The target is a DUF6968 domain-containing protein from Nocardia.

Target sequence: MTSIDLNDYGEFGDPIATRELISGETGGPVVVDIGAPRPHPAGWVCPYRITGIGSEPITRGVPGVDSMQALQDAVLIVGDVLASTGHPVTFHGGEPGLRRLSDR

Starting minibinder: SKNSRKIQLLLAKAKILQVEFDAAFDKGDKKKMKKILKSLKKTLKQLEKIDTDSPLKKKAENVIAFLIQYAEAAQ

A model of the two together, with the target as the first chain:
Amino acid sequence: MTSIDLNDYGEFGDPIATRELISGETGGPVVVDIGAPRPHPAGWVCPYRITGIGSEPITRGVPGVDSMQALQDAVLIVGDVLASTGHPVTFHGGEPGLRRLSDR
Amino acid sequence: SKNSRKIQLLLAKAKILQVEFDAAFDKGDKKKMKKILKSLKKTLKQLEKIDTDSPLKKKAENVIAFLIQYAEAAQ
């Protein structure tokens, strides 16, 4: 089996960064976790996980040419993913504070 | 350099297309998945046309090729 899957990064592990947001729909938490970047056939992959928008977490591995790019782009892509869901979120009553890769 | 900026812009475009692909996949929108796959392939062709021997170009091609393979496997 030579599966080429961005979500095939092994265990998510302990997050290296986390932001807790509040859902404007439910008032409950929406948690963004960034996992450690790791080697992958695509080069490097940095997983992210967003919990609290639906019944299942939104998770994907973000590829990069090196670990820094994978990490940087995973943080930015979370912003794009949140925007694409249309789910309202706040950070301490204000903007989520997440830039987007599409805005670069 | 101008080539490095072009390469990084194409990489960013490909990664945004992947976000859109995942959204289409979650909705079961197979037409949109196929359209996005075509856009990924076009993005790789644009990258291949950049006239440089830089290692960044080769690494970027590998990333986008992987995104294409991922999208094809999900079809």
């Amino acid at each position: 089996m030579t599966s080429i899957d961005l979500n095939d990064y092994g265990e998510f592990g302990d997050p290296i960064a986390t932001r807790e947001l509040i859902s404007g729909e439910t008032g409950g938490p929406v948690v963004v976790d960034i996992g450690a970047p790791r080697p992958h056939p695509a080069g490097w992959v940095c997983p992210y996980r967003i919990t609290g928008i639906g019944s299942e977490p939104i998770t994907r591995g973000v590829p990069g040419v090196d670990s820094m790019q994978a990490l940087q782009d995973a943080v930015l892509i979370v912003g794009d993913v949140l925007a694409s869901t249309g789910h309202p979120v706040t950070f301490h009553g204000g903007e989520p504070g997440l830039r987007r890769l599409s805005d670069r | 350099s101008k080539n490095s900026r072009k390469i990084q812009l194409l990489l960013a475009k490909a990664k945004i297309l992947q976000v859109e692909f995942d959204a289409a996949f979650d909705k079961g929108d197979k037409k949109k998945m196929k359209k996005i796959l075509k856009s990924l392939k076009k993005t790789l062709k644009q990258l291949e046309k950049i006239d440089t021997d830089s290692p960044l170009k080769k690494k970027a091609e590998n990333v986008i090729a992987f995104l294409i393979q991922y999208a094809e496997a999900a079809q």

All structures and binding effects here come from computer modelling, not from measurement.

The first variant makes the binder swaps K15->N and A60->W. K15, on helix 1, forms a salt bridge with target D73, hydrogen-bonds to Q69 and the P63 backbone, and lies against L101. A60, on helix 3, only grazes target V65. Predicted affinity decreases sharply, and the model cannot place the binder reliably. Asparagine probably lacks the reach and charge to replace lysine, though the bulky tryptophan could also be responsible.

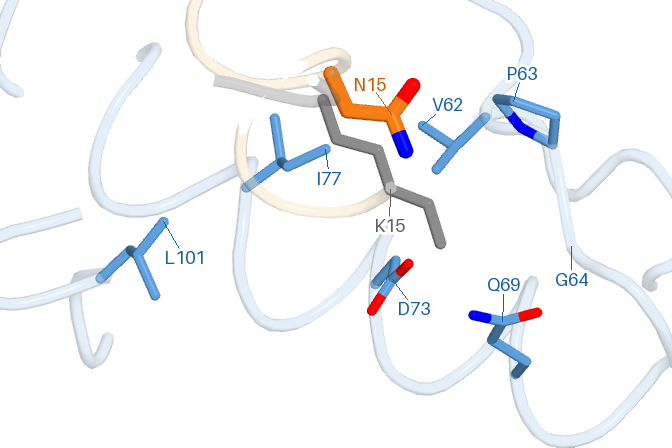
K15->N near target P63, Q69 and D73, with the old side chain gray, the new one orange and target residues blue. Only one of the repeated predictions is pictured each time, with dashes for its possible hydrogen bonds; the text goes by what most predictions agree on, which may be fewer bonds.

Still from the starting design, the next variant combines Q18->N, K59->R, F66->N and L67->K. F66 covers target I4, D5, L6, H40, P41 and A42, and K59 leans on V65. Q18 and L67 brush target L6, with L67 also near P63. This ranks far lower, with no dependable pose. Polar side chains at 66 and 67 likely suit this largely nonpolar surface poorly.

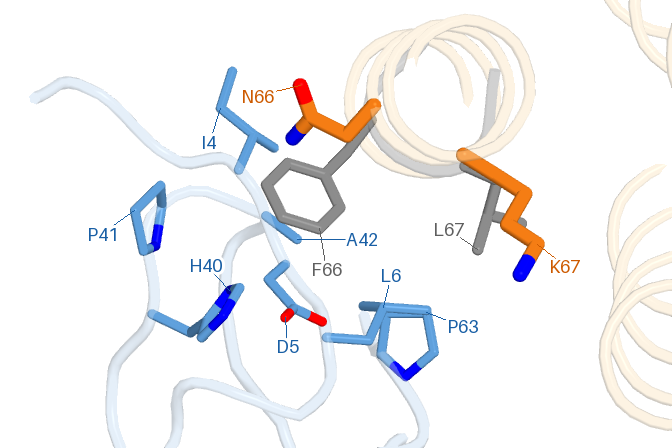
F66->N and L67->K, overlaid on the earlier pose, near target L6, H40, A42 and P63.

Next come A12->L, Q18->Y and V63->E. A12 rests on target L101, V63 sits on target P63, and Q18 is peripheral. The combination is predicted to be very harmful, and no convincing complex emerges. Burying glutamate against proline could be costly, as could crowding at position 12.

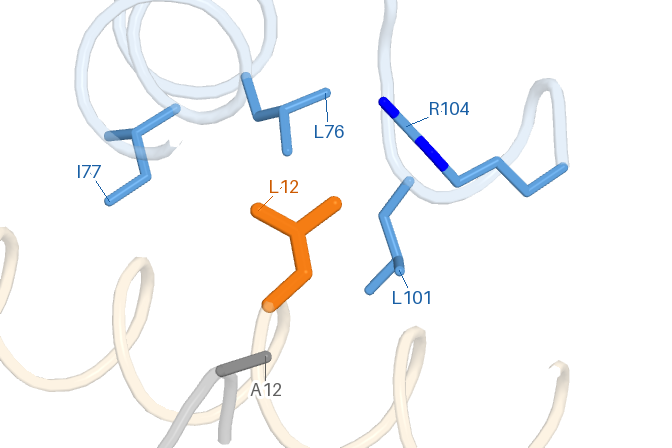
A12->L beside target L76, I77, L101 and R104.

I16->H and F66->R replace the isoleucine touching target L101 and S102 and the phenylalanine spanning L6 and A42. By the score the result is far inferior, and its placement is uncertain. Both swaps make a hydrophobic contact polar, so either might explain it.

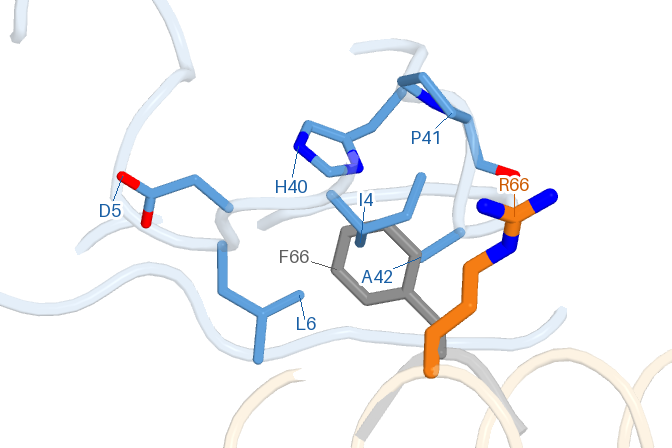
F66->R near target I4, L6, H40 and A42.

A12->V and F66->M keep the contacts with target L101 and the L6/A42 patch nonpolar. Predicted affinity decreases. V12 still meets L101, while M66 holds target I4, L6 and A42 and adds P63, but loses D5, H40 and P41. Binder Y70 settles against target R60, and binder N62 loses its hydrogen bond to the A42 backbone. Weaker engagement of that target loop may be the cost.

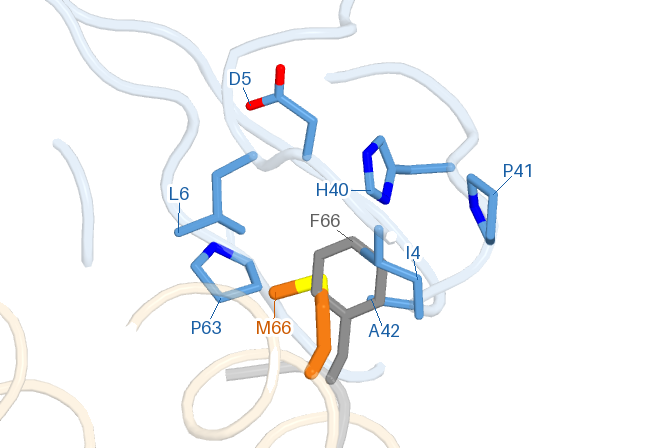
F66->M among target I4, L6, H40, A42 and P63.

Another variant carries L11->Q, D26->N, V63->G and F66->K. L11 skims target V65 and Q69, D26 pairs with R60, V63 covers P63, and F66 covers the L6/A42 patch. It is predicted to weaken binding greatly, leaving no trustworthy pose. Removing a salt bridge and hydrophobic packing together is plausibly too much, and glycine also tends to destabilize helices.

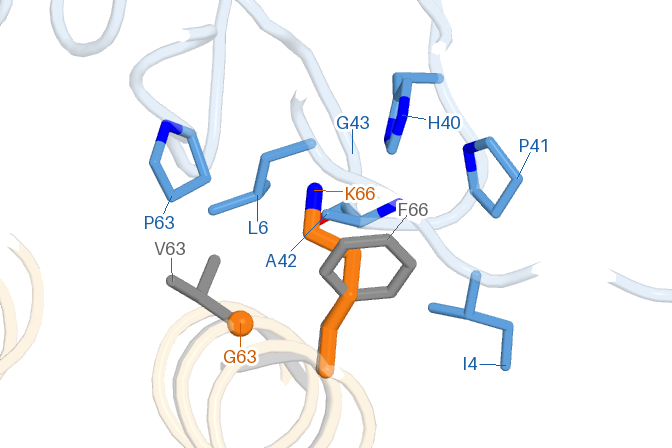
F66->K and V63->G, overlaid on the earlier pose, near target L6, H40, A42 and P63.

With I16->L and Y70->A, the changes fall on the isoleucine against target L101 and S102 and a tyrosine loosely near I4, D5, L6 and R60. This ranks higher and becomes the best design so far. L16 keeps both neighbors and reaches target D80, A70 only brushes I4, and binder K15 slips off L101. Leucine's shape may fit better, and dropping a poorly engaged ring may help too.

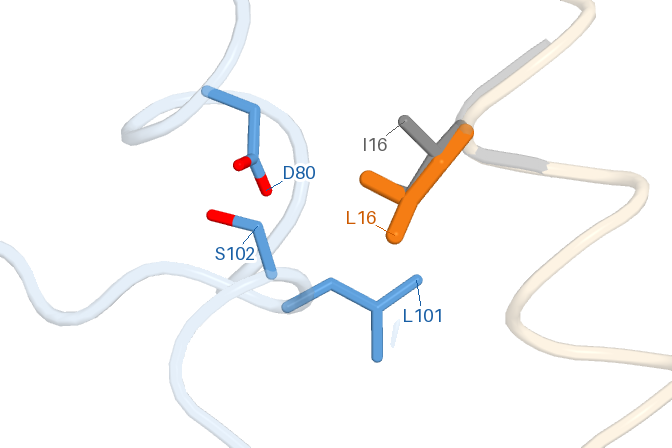
I16->L against target D80, L101 and S102.

On that background come L11->Q and A70->V, where L11 skims target V65 and Q69 and A70 hardly meets I4. Predicted affinity increases, so both swaps are kept. V70 now packs against target I4, while Q11 stays marginal and binder K15 loses its hydrogen bond to Q69. The added nonpolar contact is the likelier explanation, though it is not tested alone.

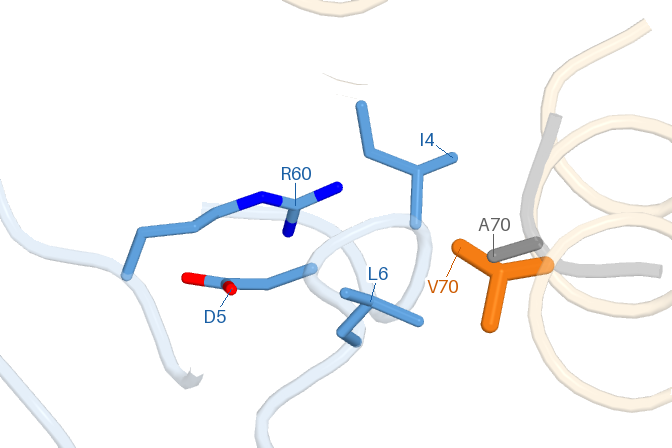
A70->V near target I4, D5, L6 and R60.

The following variant has L16->F, A60->R, F66->L and A73->N. L16 touches target D80, L101 and S102, F66 touches L6, H40 and A42, and the alanines make little or no contact. It is far inferior by the score, and the binder shifts. F16 moves onto target I77, D80 and V81, L66 meets I4 and A42, and R60 and N73 of the binder add little. Binder A12 and Y-free helix 3 also lose their hold on target L101 and V65, respectively. The ring at 16 may be pushing helix 1 out of place.

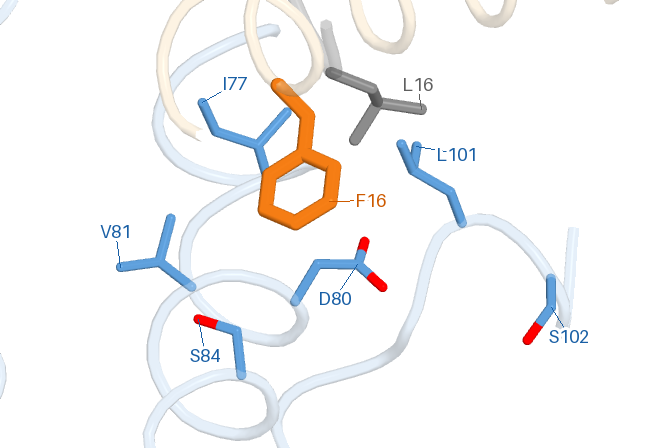
L16->F near target I77, D80, V81 and L101.

D22->S and N62->F alter a salt bridge to target R60 and hydrogen bonds to the backbone of P41 and A42. Predicted binding weakens greatly. S22 manages a hydrogen bond to R60 and F62 leans on A42, while binder V63 loses target G64 and L67 loses P63. Giving up the charge pair and loosening helix 3 probably both hurt.

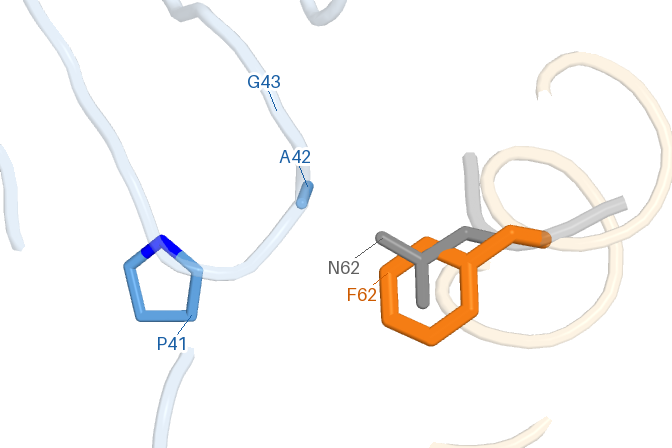
N62->F beside target P41, A42 and G43.

L16->V and L67->K change the leucines that touch target D80, L101 and S102, and target L6 and P63, respectively. The pair ranks much lower and yields no reliable pose. Valine may be too short, and lysine again puts charge on a nonpolar surface.

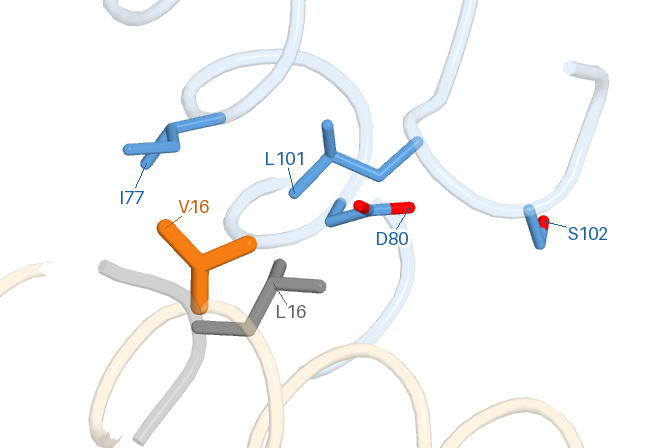
L16->V near target I77, D80, L101 and S102.

Then come A12->D, Q18->M and F25->Y. A12 lies on target L101, Q18 grazes L6 and R60, and F25 has no stable partner. Together they are predicted to be helpful, giving a new best design so far. D12 keeps L101 and forms a salt bridge with target R104, despite the like charge of nearby D73. Y25 hydrogen-bonds to target S3, and M18 makes no lasting contact. The new polar links seem to outweigh binder N62 losing its backbone hydrogen bonds and F66 leaving target L6.

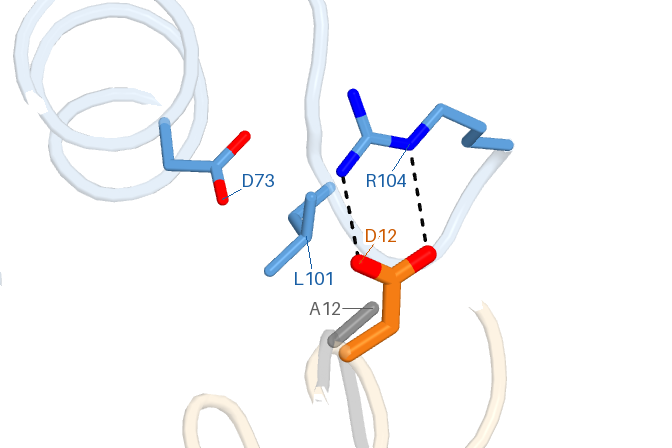
A12->D among target D73, L101 and R104.

D12->F and L56->I replace the partner of target R104 and a leucine resting on target V65. Predicted affinity drops steeply, and the pose becomes unreliable. Phenylalanine cannot form the salt bridge and may crowd the site, though isoleucine could contribute.

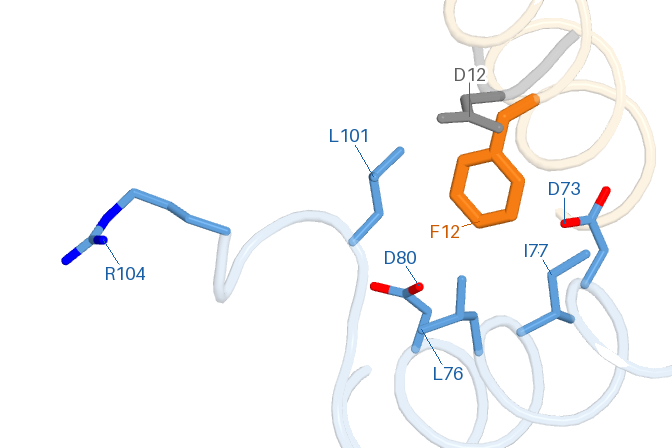
D12->F near target D73, L101 and R104.

In L16->Y, K59->N and V63->L, the old residues touch target D80, L101 and S102, target V65, and target P63 through V65, respectively. The variant ranks far lower, without a credible complex. Larger side chains at 16 and 63 may not fit these close contacts.

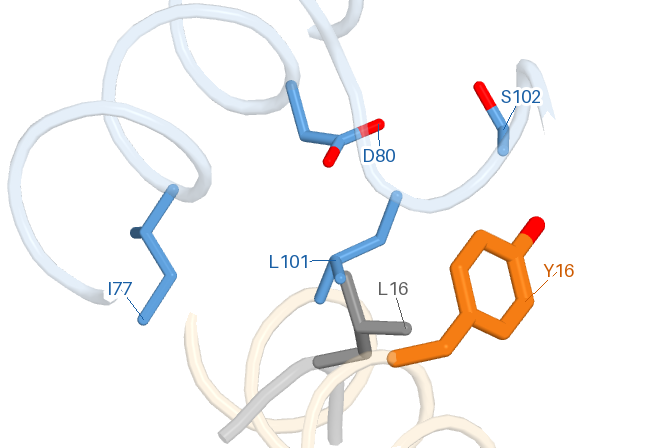
L16->Y near target I77, D80, L101 and S102.

Y25->F, N62->E and A73->M change the tyrosine bonded to target S3 and residues that only brush A42 and S3. This is predicted to be harmful. F25 and E62 find no steady partner, although M73 reaches target I4 and F66 regains L6. Packing against target D73, V65 and G64 also loosens. The missing tyrosine hydroxyl may account for part of the loss.

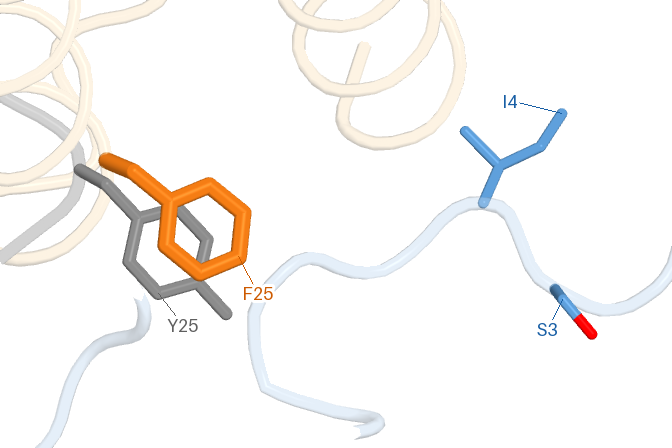
Y25->F beside target S3 and I4.

Another variant combines E48->K, L56->Y, F66->L and L67->I. E48, on helix 2, has no steady target contact. L56 touches target V65, F66 touches N7, H40, A42 and P63, and L67 touches P63. The set is predicted to strengthen binding and is kept. Y56 stays on V65, L66 on H40 and A42, and I67 on P63, while K48 remains unengaged and binder Q11 gains a hydrogen bond to target Q69. These contacts do not clearly explain the gain, but they show that position 66 need not be aromatic.

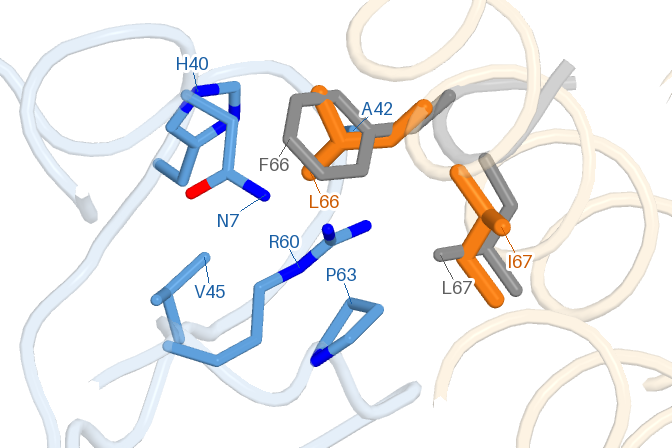
F66->L and L67->I near target H40, A42 and P63.

That variant is the best overall, ranking far above the start with a confidently predicted interface. It carries L11->Q, A12->D, I16->L, Q18->M, F25->Y, E48->K, L56->Y, F66->L, L67->I and Y70->V.

Final sequence: SKNSRKIQLLQDKAKLLMVEFDAAYDKGDKKKMKKILKSLKKTLKQLKKIDTDSPYKKKAENVIALIIQVAEAAQ

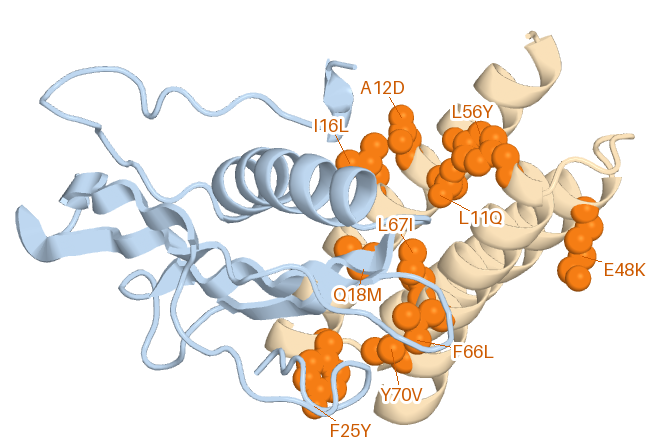
The final complex, with the target pale blue, the binder pale orange and side chains that differ from the start as orange spheres.

Since swaps always came in groups, preferences at single positions are inferences. On binder helix 1, the predictions favor complementary charges: D12 for target R104, K15 for D73 and D22 for R60. Among them sit aliphatic side chains, L16 against target L101 and V19 against I77 and V81. Q11 offers a hydrogen bond to target Q69, and Y25 and D26 meet the target's N-terminus.

On binder helix 3, they favor nonpolar packing: Y56 on target V65, V63 and I67 around P63, L66 on H40 and A42, and V70 near I4 and L6. They argue against charged or polar residues at binder positions 63, 66 and 67, bulky hydrophobes at 12, rings or valine at 16, and any change in size from valine at 63.